The target is glucosamine 6-phosphate N-acetyltransferase from Trypanosomatidae.

Target sequence: MSSSIIIRDLETCDLGEVLELLSHLTSAPALSQEELEQLHARRVLAGVRTRVAVSSTTQKILGTASLIVEPKFTRGGKCVGHVEDVVTHPDCRGQGIGRELLSSLVEVARASDCYKVVLNCTDDMVAYYSKAGFRKCENQMRMSILPQ

Starting minibinder sequence: GKAPLRHGLPITPSERVVIVEALEKGMAPEIIAELLAPVQRFPPEEMLAIVRREDRRLRRARQ

The predicted pose of the binder on its target:
């Protein structure tokens, strides 16, 4: 019997666990609960939708992903959805959780009047996202503002 | 576990900062309240009243 996975919106009680999960993706120094709540509120106001994948048996956060909804002047005012911060718990990789999170974000994008969803990934992930329905398209350009 | 809704409770200074920032950027009080009510866990009508009070305070301070 497969574990049951629930995909839902991020809640304030998840924030510490989500920060810990994100530390597997990049630098995620500790923050107080108050700091996390303030950041979450700012992200929501900026159009960031964050989804979490939760084990129905253990209640642990198994993965997270975010969608930034960008309203446009072009295309009749429709939006572009930007996928960011896709991470699954290292112990749960290969179980399709990332795909479920991506599917959930596409549904959020559709509900948000997005006409496309975009992301950036490393070359070794292109096949993964292609199977999820993305097409390799353009290049990411980066200018570092602060030291890495 | 979810914490219960905050009926009749005051916002914190940290929460007010976020509301004020959004108002200063020109976001409509109704939009701010709709987005923040679930995040800050206020009933929708109370959140709107909170945001509108902050909006009035900002406008009075500028007159």
């Amino acid at each position: 019997m497969s574990s049951s996975i629930i995909i839902r919106d991020l809640e304030t009680c998840d924030l510490g666990e989500v920060l810990e999960l994100l530390s597997h993706l990049t630098s995620a120094p500790a923050l107080s609960q108050e700091e996390l709540e303030q950041l979450h509120a700012r992200r929501v106001l900026a159009g960031v939708r964050t989804r979490v994948a939760v084990s129905s048996t253990t209640q642990k956060i198994l993965g997270t992903a975010s969608l930034i909804v960008e309203p446009k002047f072009t295309r009749g005012g429709k939006c572009v959805g930007h996928v960011e911060d896709v991470v699954t718990h290292p112990d749960c990789r290969g179980q399709g959780i990332g795909r479920e999170l991506l599917s959930s974000l596409v549904e959020v994008a559709r509900a948000s009047d997005c006409y496309k969803v975009v992301l950036n990934c490393t070359d070794d992930m292109v096949a993964y996202y292609s199977k999820a329905g993305f097409r390799k398209c353009e290049n990411q350009m980066r200018m570092s503002i602060l030291p890495q | 576990g979810k914490a219960p809704l905050r009926h009749g409770l005051p916002i914190t200074p940290s929460e007010r900062v976020v509301i004020v920032e959004a108002l200063e950027k020109g976001m409509a009080p109704e939009i701010i309240a709709e987005l923040l009510a679930p995040v800050q866990r206020f009933p929708p009508e109370e959140m709107l009243a909170i945001v509108r009070r902050e909006d009035r305070r900002l406008r009075r301070a500028r007159q």

The structures and effects on binding described here are a model's predictions, presumably reasonable ones, and none has been measured.

Under the I11->P variant, interaction with the target is predicted to be favoured. Position 11 lies in the binder's loop ahead of helix 1, and neither isoleucine nor proline makes a lasting contact with the target, so the contacts don't explain the gain. Proline restricts the backbone and may help hold the loop in a useful shape, but that is an inference. This variant becomes the parent sequence, the best design so far and the one on which further edits are made.

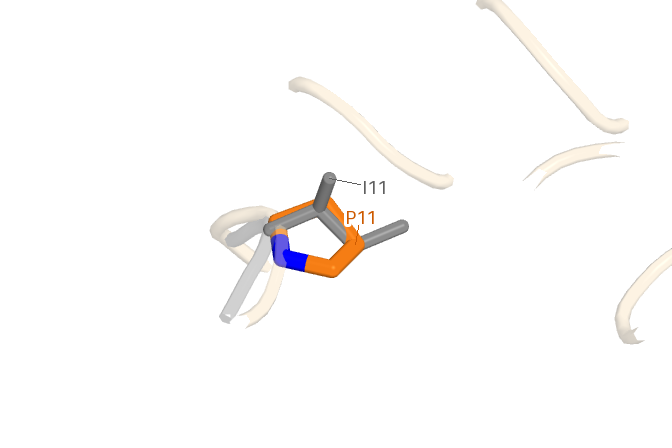
I11->P, with the old side chain in gray and the new one in orange; target residues, blue in the close-ups, are too distant to be drawn here. Throughout, dashed lines are the polar contacts of just the one model drawn; only those that persist from model to model count as bonds in the text.

When M27->Q + Q40->F is introduced into the parent sequence, predicted binding improves. In the loop between the binder's first two helices, M27 rests against the side chain of target L45, whereas Q27 hydrogen bonds to that residue's backbone. On binder helix 2, Q40 only grazes target A41, and F40 settles against it. Binder S14 also gains contact with target Q38, and binder I32 with target L45.

Both edits make chemical sense, since an amide can satisfy an exposed backbone group and an aromatic ring can cover the small nonpolar surface of an alanine. They arrive together, so neither can be given the credit, and both are carried forward.

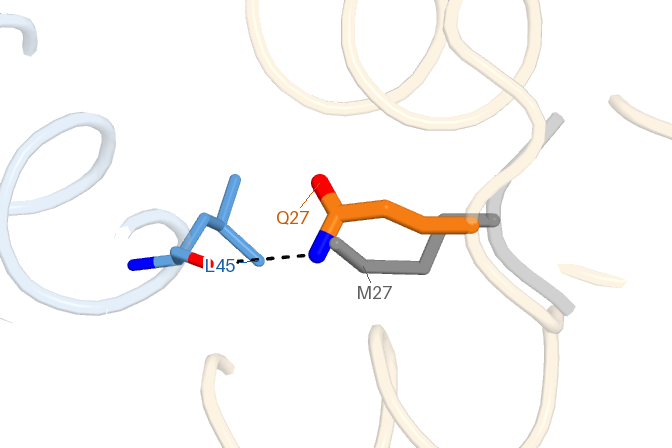
The M27->Q edit beside target L45.

For E21->L + Q27->W, binding is predicted to be far weaker than that of the parent sequence. The model cannot place this binder on the target with confidence, so there are no new contacts to read. In the parent, E21 on binder helix 1 forms a salt bridge with target R42, and Q27 bonds to the backbone of target L45. Leucine cannot pair with a charge, and tryptophan is a bulky substitute for a flexible amide. Either could be responsible, and neither is kept.

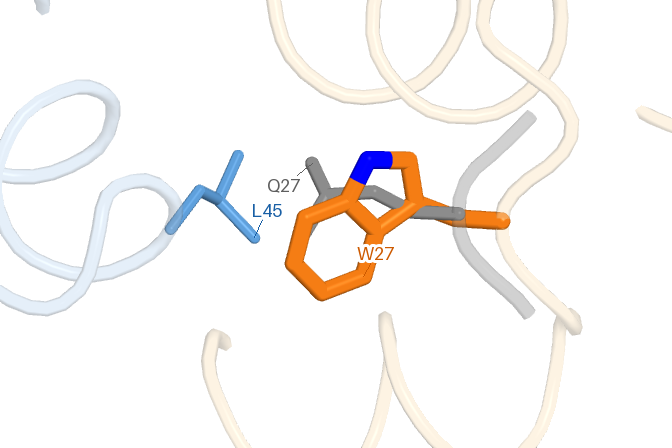
The Q27->W edit beside target L45.

The prediction for E21->Q + I32->L is a large setback, again with no reliable placement of the binder. Both edits look conservative. However, glutamine keeps the shape of E21 while dropping the charge that pairs with target R42, and leucine moves the branch point of I32, which lies against target L45 from binder helix 2. The loss of the salt bridge is shared with the previous variant and is a reasonable suspect, though each case includes a second edit. The parent sequence stands.

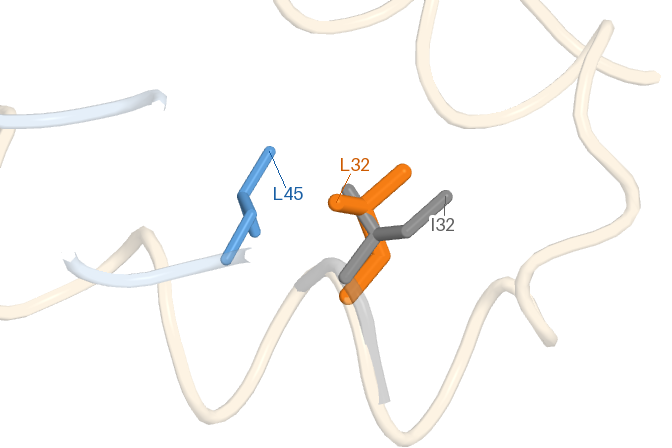
The I32->L edit beside target L45.

With V18->N, the modelled interaction is disfavoured. V18, on binder helix 1, nestles among target Q38, A41 and R42. Asparagine still touches Q38 and A41 and adds a hydrogen bond to the Q38 backbone, while binder A22 picks up contact with target L45. But position 18 no longer reaches R42, and binder S14 loses its hydrogen bond to target E34 along with its backbone hydrogen bond and close contact with target Q38.

My reading is that the spot suits a compact nonpolar side chain, and that the new polar bond does not repay the disturbance a turn away along the helix. Valine stays.

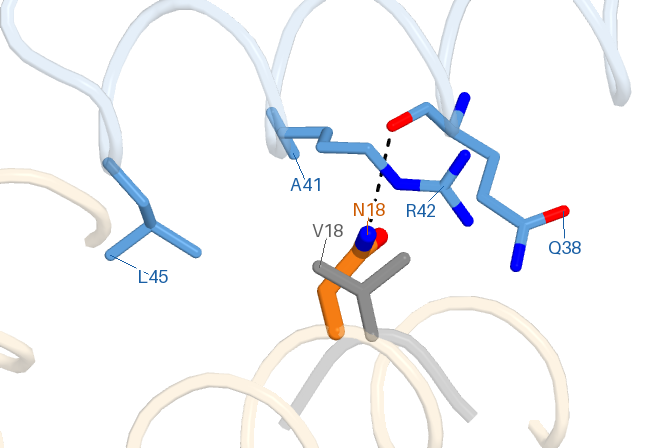
V18->N among target Q38, A41, R42 and L45.

When L5->E goes into the parent sequence, predicted binding holds steady. This position is in the binder's N-terminal loop, where neither residue has a persistent partner on the target. Exchanging a hydrophobic side chain for an acidic one is a big chemical change, so the indifference suggests that the interface asks little of this position. The edit is not adopted.

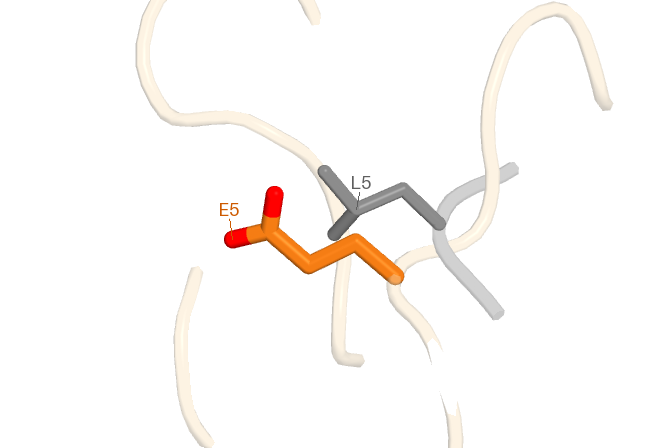
L5->E, with no target residue near enough to draw.

The H7->R variant is expected to bind on a par with the parent sequence. Two residues further along the same binder loop, histidine and arginine both remain without steady contact to the target. The target does present acidic residues to the binder, but a longer, positively charged side chain here evidently finds none of them. H7 is retained.

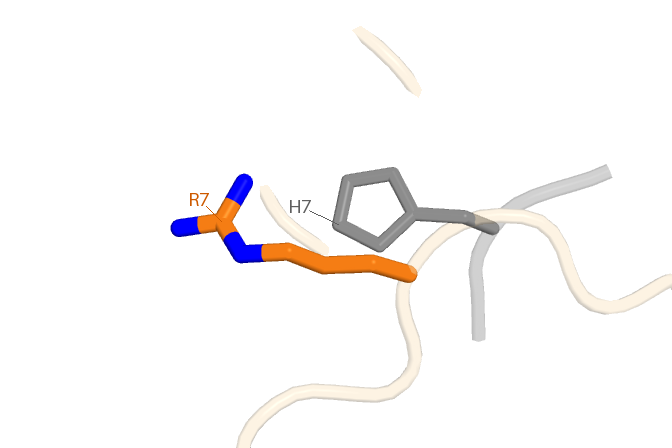
H7->R, with no target residue close enough to be shown.

For E15->Q, the prediction is an improvement. E15, on binder helix 1, has no stable contact in the parent, and in the starting design it sits near target E37, a charge of the same sign. Glutamine hydrogen bonds to E37. The likely explanation is that an amide of nearly the same size removes the repulsion and supplies a donor for the carboxylate.

Binder helix 2 also engages more closely. V39 gains a backbone hydrogen bond to target T12 and contact with target H40, and F40 now leans on target E37. Binder S14 gives up its hydrogen bond to target E34, apparently an affordable loss. Q15 joins the parent sequence.

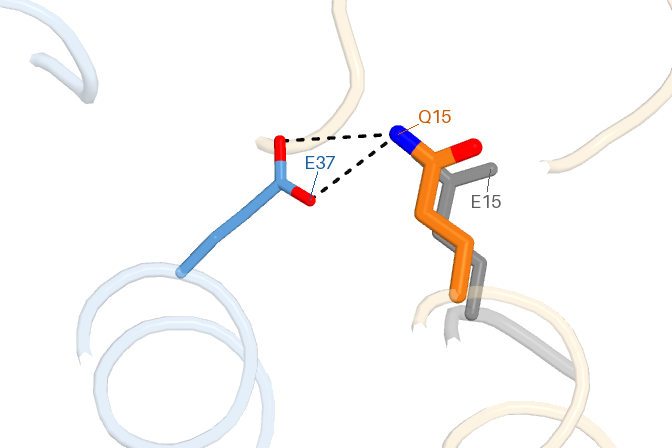
E15->Q beside target E37.

Under the F40->A variant, interaction with the target is predicted to be strongly disfavoured. The binder's phenylalanine covers target E37 and A41, and alanine keeps hold of neither. The effect spreads to both helices: binder Q15 loses its bond to E37, binder L35 leaves target V44, and binder S14 trades a hydrogen bond to target Q38 for one to target E34. As a lone edit, this shows that F40 matters in the current parent, probably by filling space and steadying its neighbours. F40 stays.

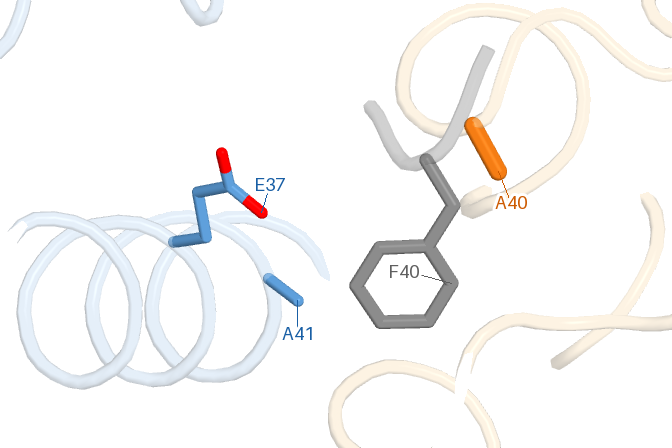
F40->A beside target E37 and A41.

Introducing E21->K makes predicted binding decline. The salt bridge from binder E21 to target R42 disappears, and lysine finds no other partner, as one would expect of a positive charge facing an arginine. Binder S14 also loses a hydrogen bond and close contact with target Q38.

This variant tests position 21 alone and supports keeping the acid. Yet even charge reversal costs less than the earlier paired edits at this position, which suggests that Q27->W and I32->L may have done harm of their own. The parent is unchanged.

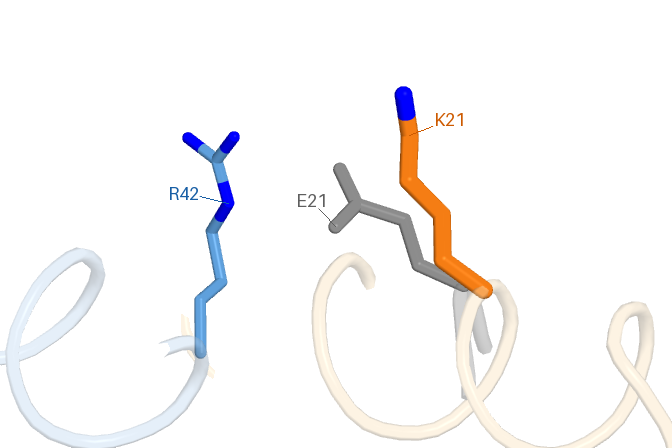
E21->K beside target R42.

Binding of the L35->F variant is modelled as weaker than that of the parent sequence. From binder helix 2, L35 spans target V44 and L45. Phenylalanine retains only V44, and binder I32 loses its contact with L45 as well. The ring is larger and flatter than leucine and seems to fit this aliphatic patch less well, so extra hydrophobic bulk ends up giving poorer coverage of L45. Leucine is kept.

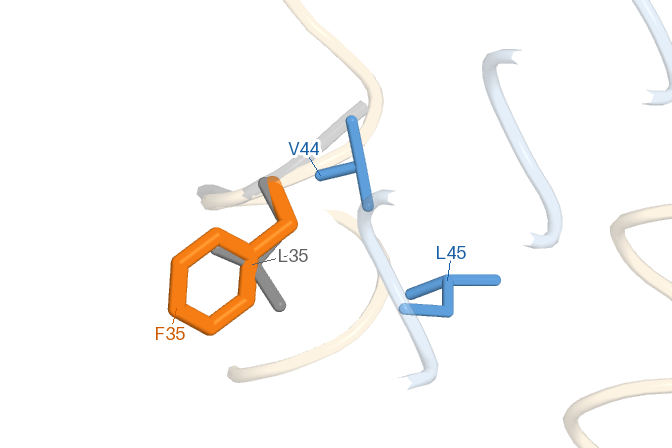
L35->F beside target V44 and L45.

L36->D comes out as a large predicted setback. In the parent, L36 on binder helix 2 sits against target A41 and L45, and with aspartate the model finds no dependable binding arrangement. Presumably the edit both removes hydrophobic contact and puts a charge against a surface that cannot compensate for its lost water. Aspartate is also a poor helix former, which could add to the cost. The edit is dropped.

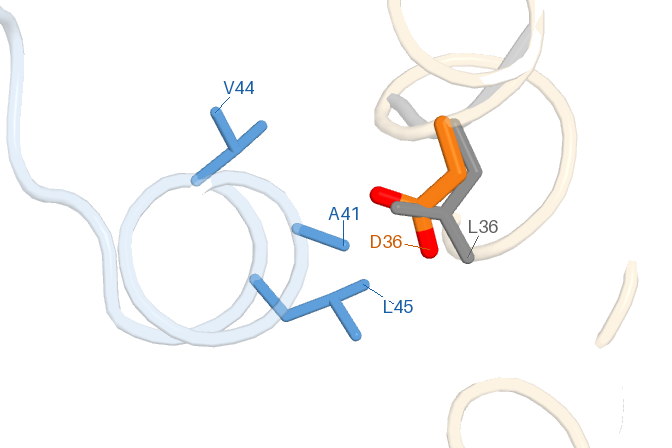
L36->D laid onto the parent sequence's pose, with target A41, V44 and L45.

With F40->M, the computed interaction is disfavoured. Where the binder's ring lies across target E37 and A41, methionine merely brushes A41. Binder Q15 loses its bond to target E37, V18 its contact with target R42, and L35 its contact with target V44. The penalty is smaller than with alanine, which fits the idea that a long nonpolar chain partly substitutes for the ring while lacking its breadth and rigidity. The parent keeps F40.

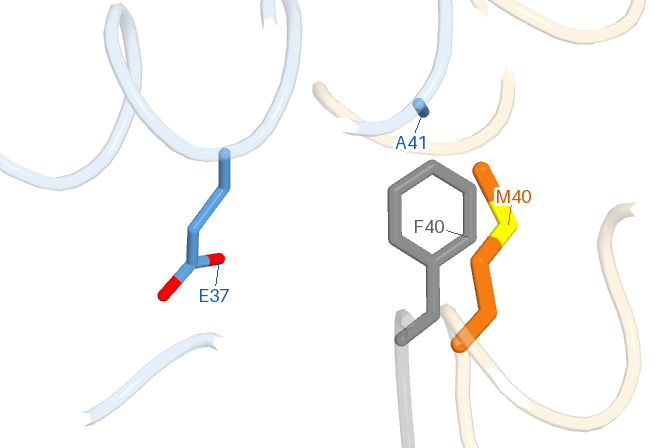
F40->M beside target E37 and A41.

When Q15->L + F40->M is introduced, predicted binding falls sharply. Binder L15 cannot hydrogen bond to target E37 and makes only glancing contact with target A41. M40 does rest on A41 this time, but leaves E37 uncovered. Binder S14 loses a hydrogen bond to target Q38, L35 parts from target V44, and the V39 backbone releases target T12.

Since F40->M alone does less damage, the additional loss points to Q15->L, at least in this background. A nonpolar side chain is probably a poor neighbour for the E37 carboxylate. Neither edit is kept.

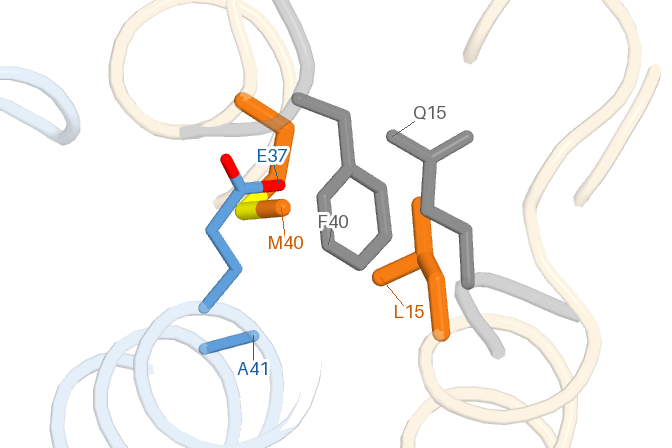
Q15->L + F40->M with target E37 and A41.

The Q27->M + P38->L variant is expected to bind far more weakly than the parent sequence. Restoring methionine at binder position 27 exchanges the hydrogen bond to the target L45 backbone for nonpolar contact with that residue. Binder P38, in helix 2, just skims target T12, and leucine has no steady contact at all. Binder I32 also comes off L45, and S14 loses a hydrogen bond to target Q38.

Proline may matter more for the local shape of the helix than for its own contact, but its role cannot be separated from that of Q27. Both remain in the parent.

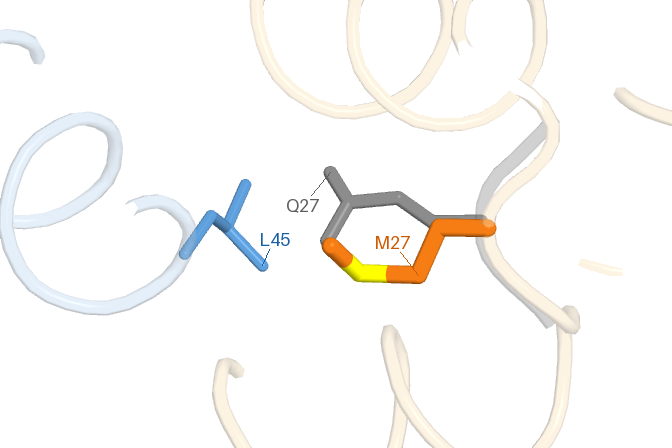
The Q27->M edit beside target L45.

For E45->A, the prediction is a neutral change. Binder position 45 lies on helix 3, and neither glutamate nor alanine there engages the target consistently. Removing the charge and most of the side chain makes no clear difference, as suits a helix that contributes no steady contacts to the interface. The parent sequence stays as it is.

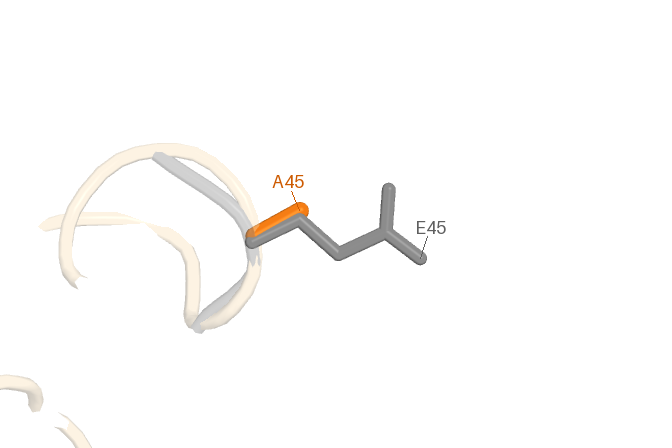
E45->A, with no target residue within drawing range.

Under Q15->I + Q27->G, interaction with the target is predicted to be heavily disfavoured. The binder loses the Q15 hydrogen bond to target E37 and the Q27 hydrogen bond to the target L45 backbone, and neither replacement establishes a contact. Binder S14 again switches a hydrogen bond from target Q38 to E34. Isoleucine offers the carboxylate no donor, and glycine removes the side chain and may loosen the loop. The blame cannot be divided between them, and both are discarded.

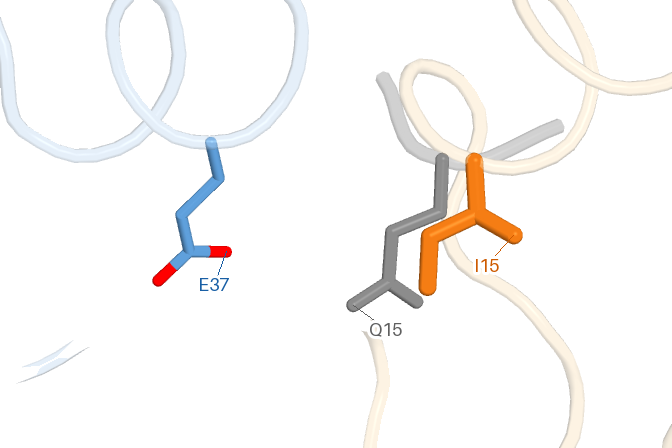
The Q15->I edit beside target E37.

When V39->M enters the parent sequence, modelled binding declines steeply. On binder helix 2, methionine touches the same target residues as valine, namely H40, A41 and V44, but the backbone hydrogen bond to target T12 is gone. Binder Q15 and F40 both lose their hold on target E37. The longer side chain probably props the helix out of position, so the neighbours suffer even though its own nonpolar contacts survive. Valine is retained.

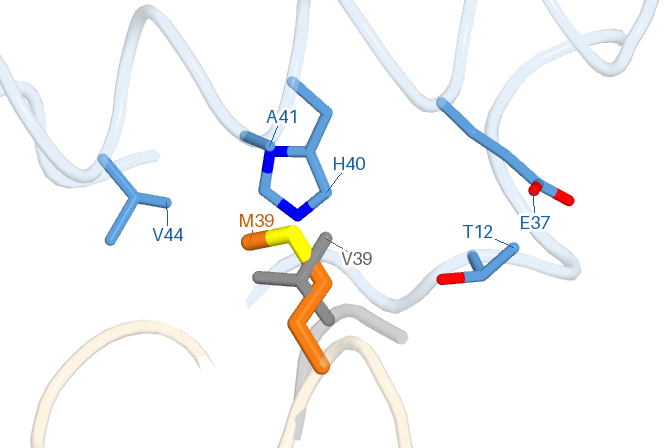
V39->M among target T12, E37, H40, A41 and V44.

The best design overall carries I11->P + E15->Q + M27->Q + Q40->F. It is predicted to bind far better than the starting design, and its interface is modelled with confidence.

Final sequence: GKAPLRHGLPPTPSQRVVIVEALEKGQAPEIIAELLAPVFRFPPEEMLAIVRREDRRLRRARQ

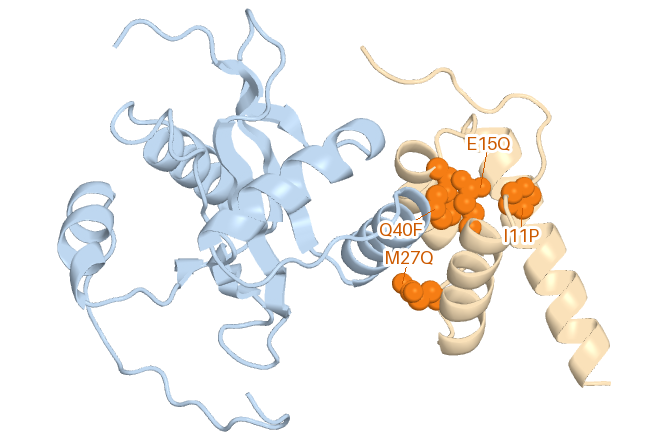
The whole final complex, with the target in pale blue, the binder in pale orange and the side chains that differ from the start as orange spheres.

The predictions favour a binder that covers the target's helical face from E34 to L45 with closely fitted nonpolar side chains. Binder I32, L35 and L36 gather around target L45, with L35 extending to V44 and L36 to A41. Compact valines suit binder position 18, against target Q38 and R42, and position 39, against target H40, A41 and V44, where the backbone also bonds to T12. At binder position 40, the phenylalanine ring across target E37 and A41 does better than methionine or alanine.

Around that core, the predictions favour matched polar partners: an acid at binder position 21 for target R42, and a neutral amide at 15 for target E37. Binder S14 bonds to target Q38, K2 pairs with target E11, and Q27 reaches the target L45 backbone, although none of these is tested alone. Proline is preferred to isoleucine at binder position 11 without any direct contact, while the edits at binder positions 5, 7 and 45 make little difference.

The changes to avoid, on these predictions, are like charges facing target E37 or R42, polar or charged residues at binder positions 18 and 36, nonpolar replacements for Q15, a smaller side chain at 40, and extra bulk at 35 or 39.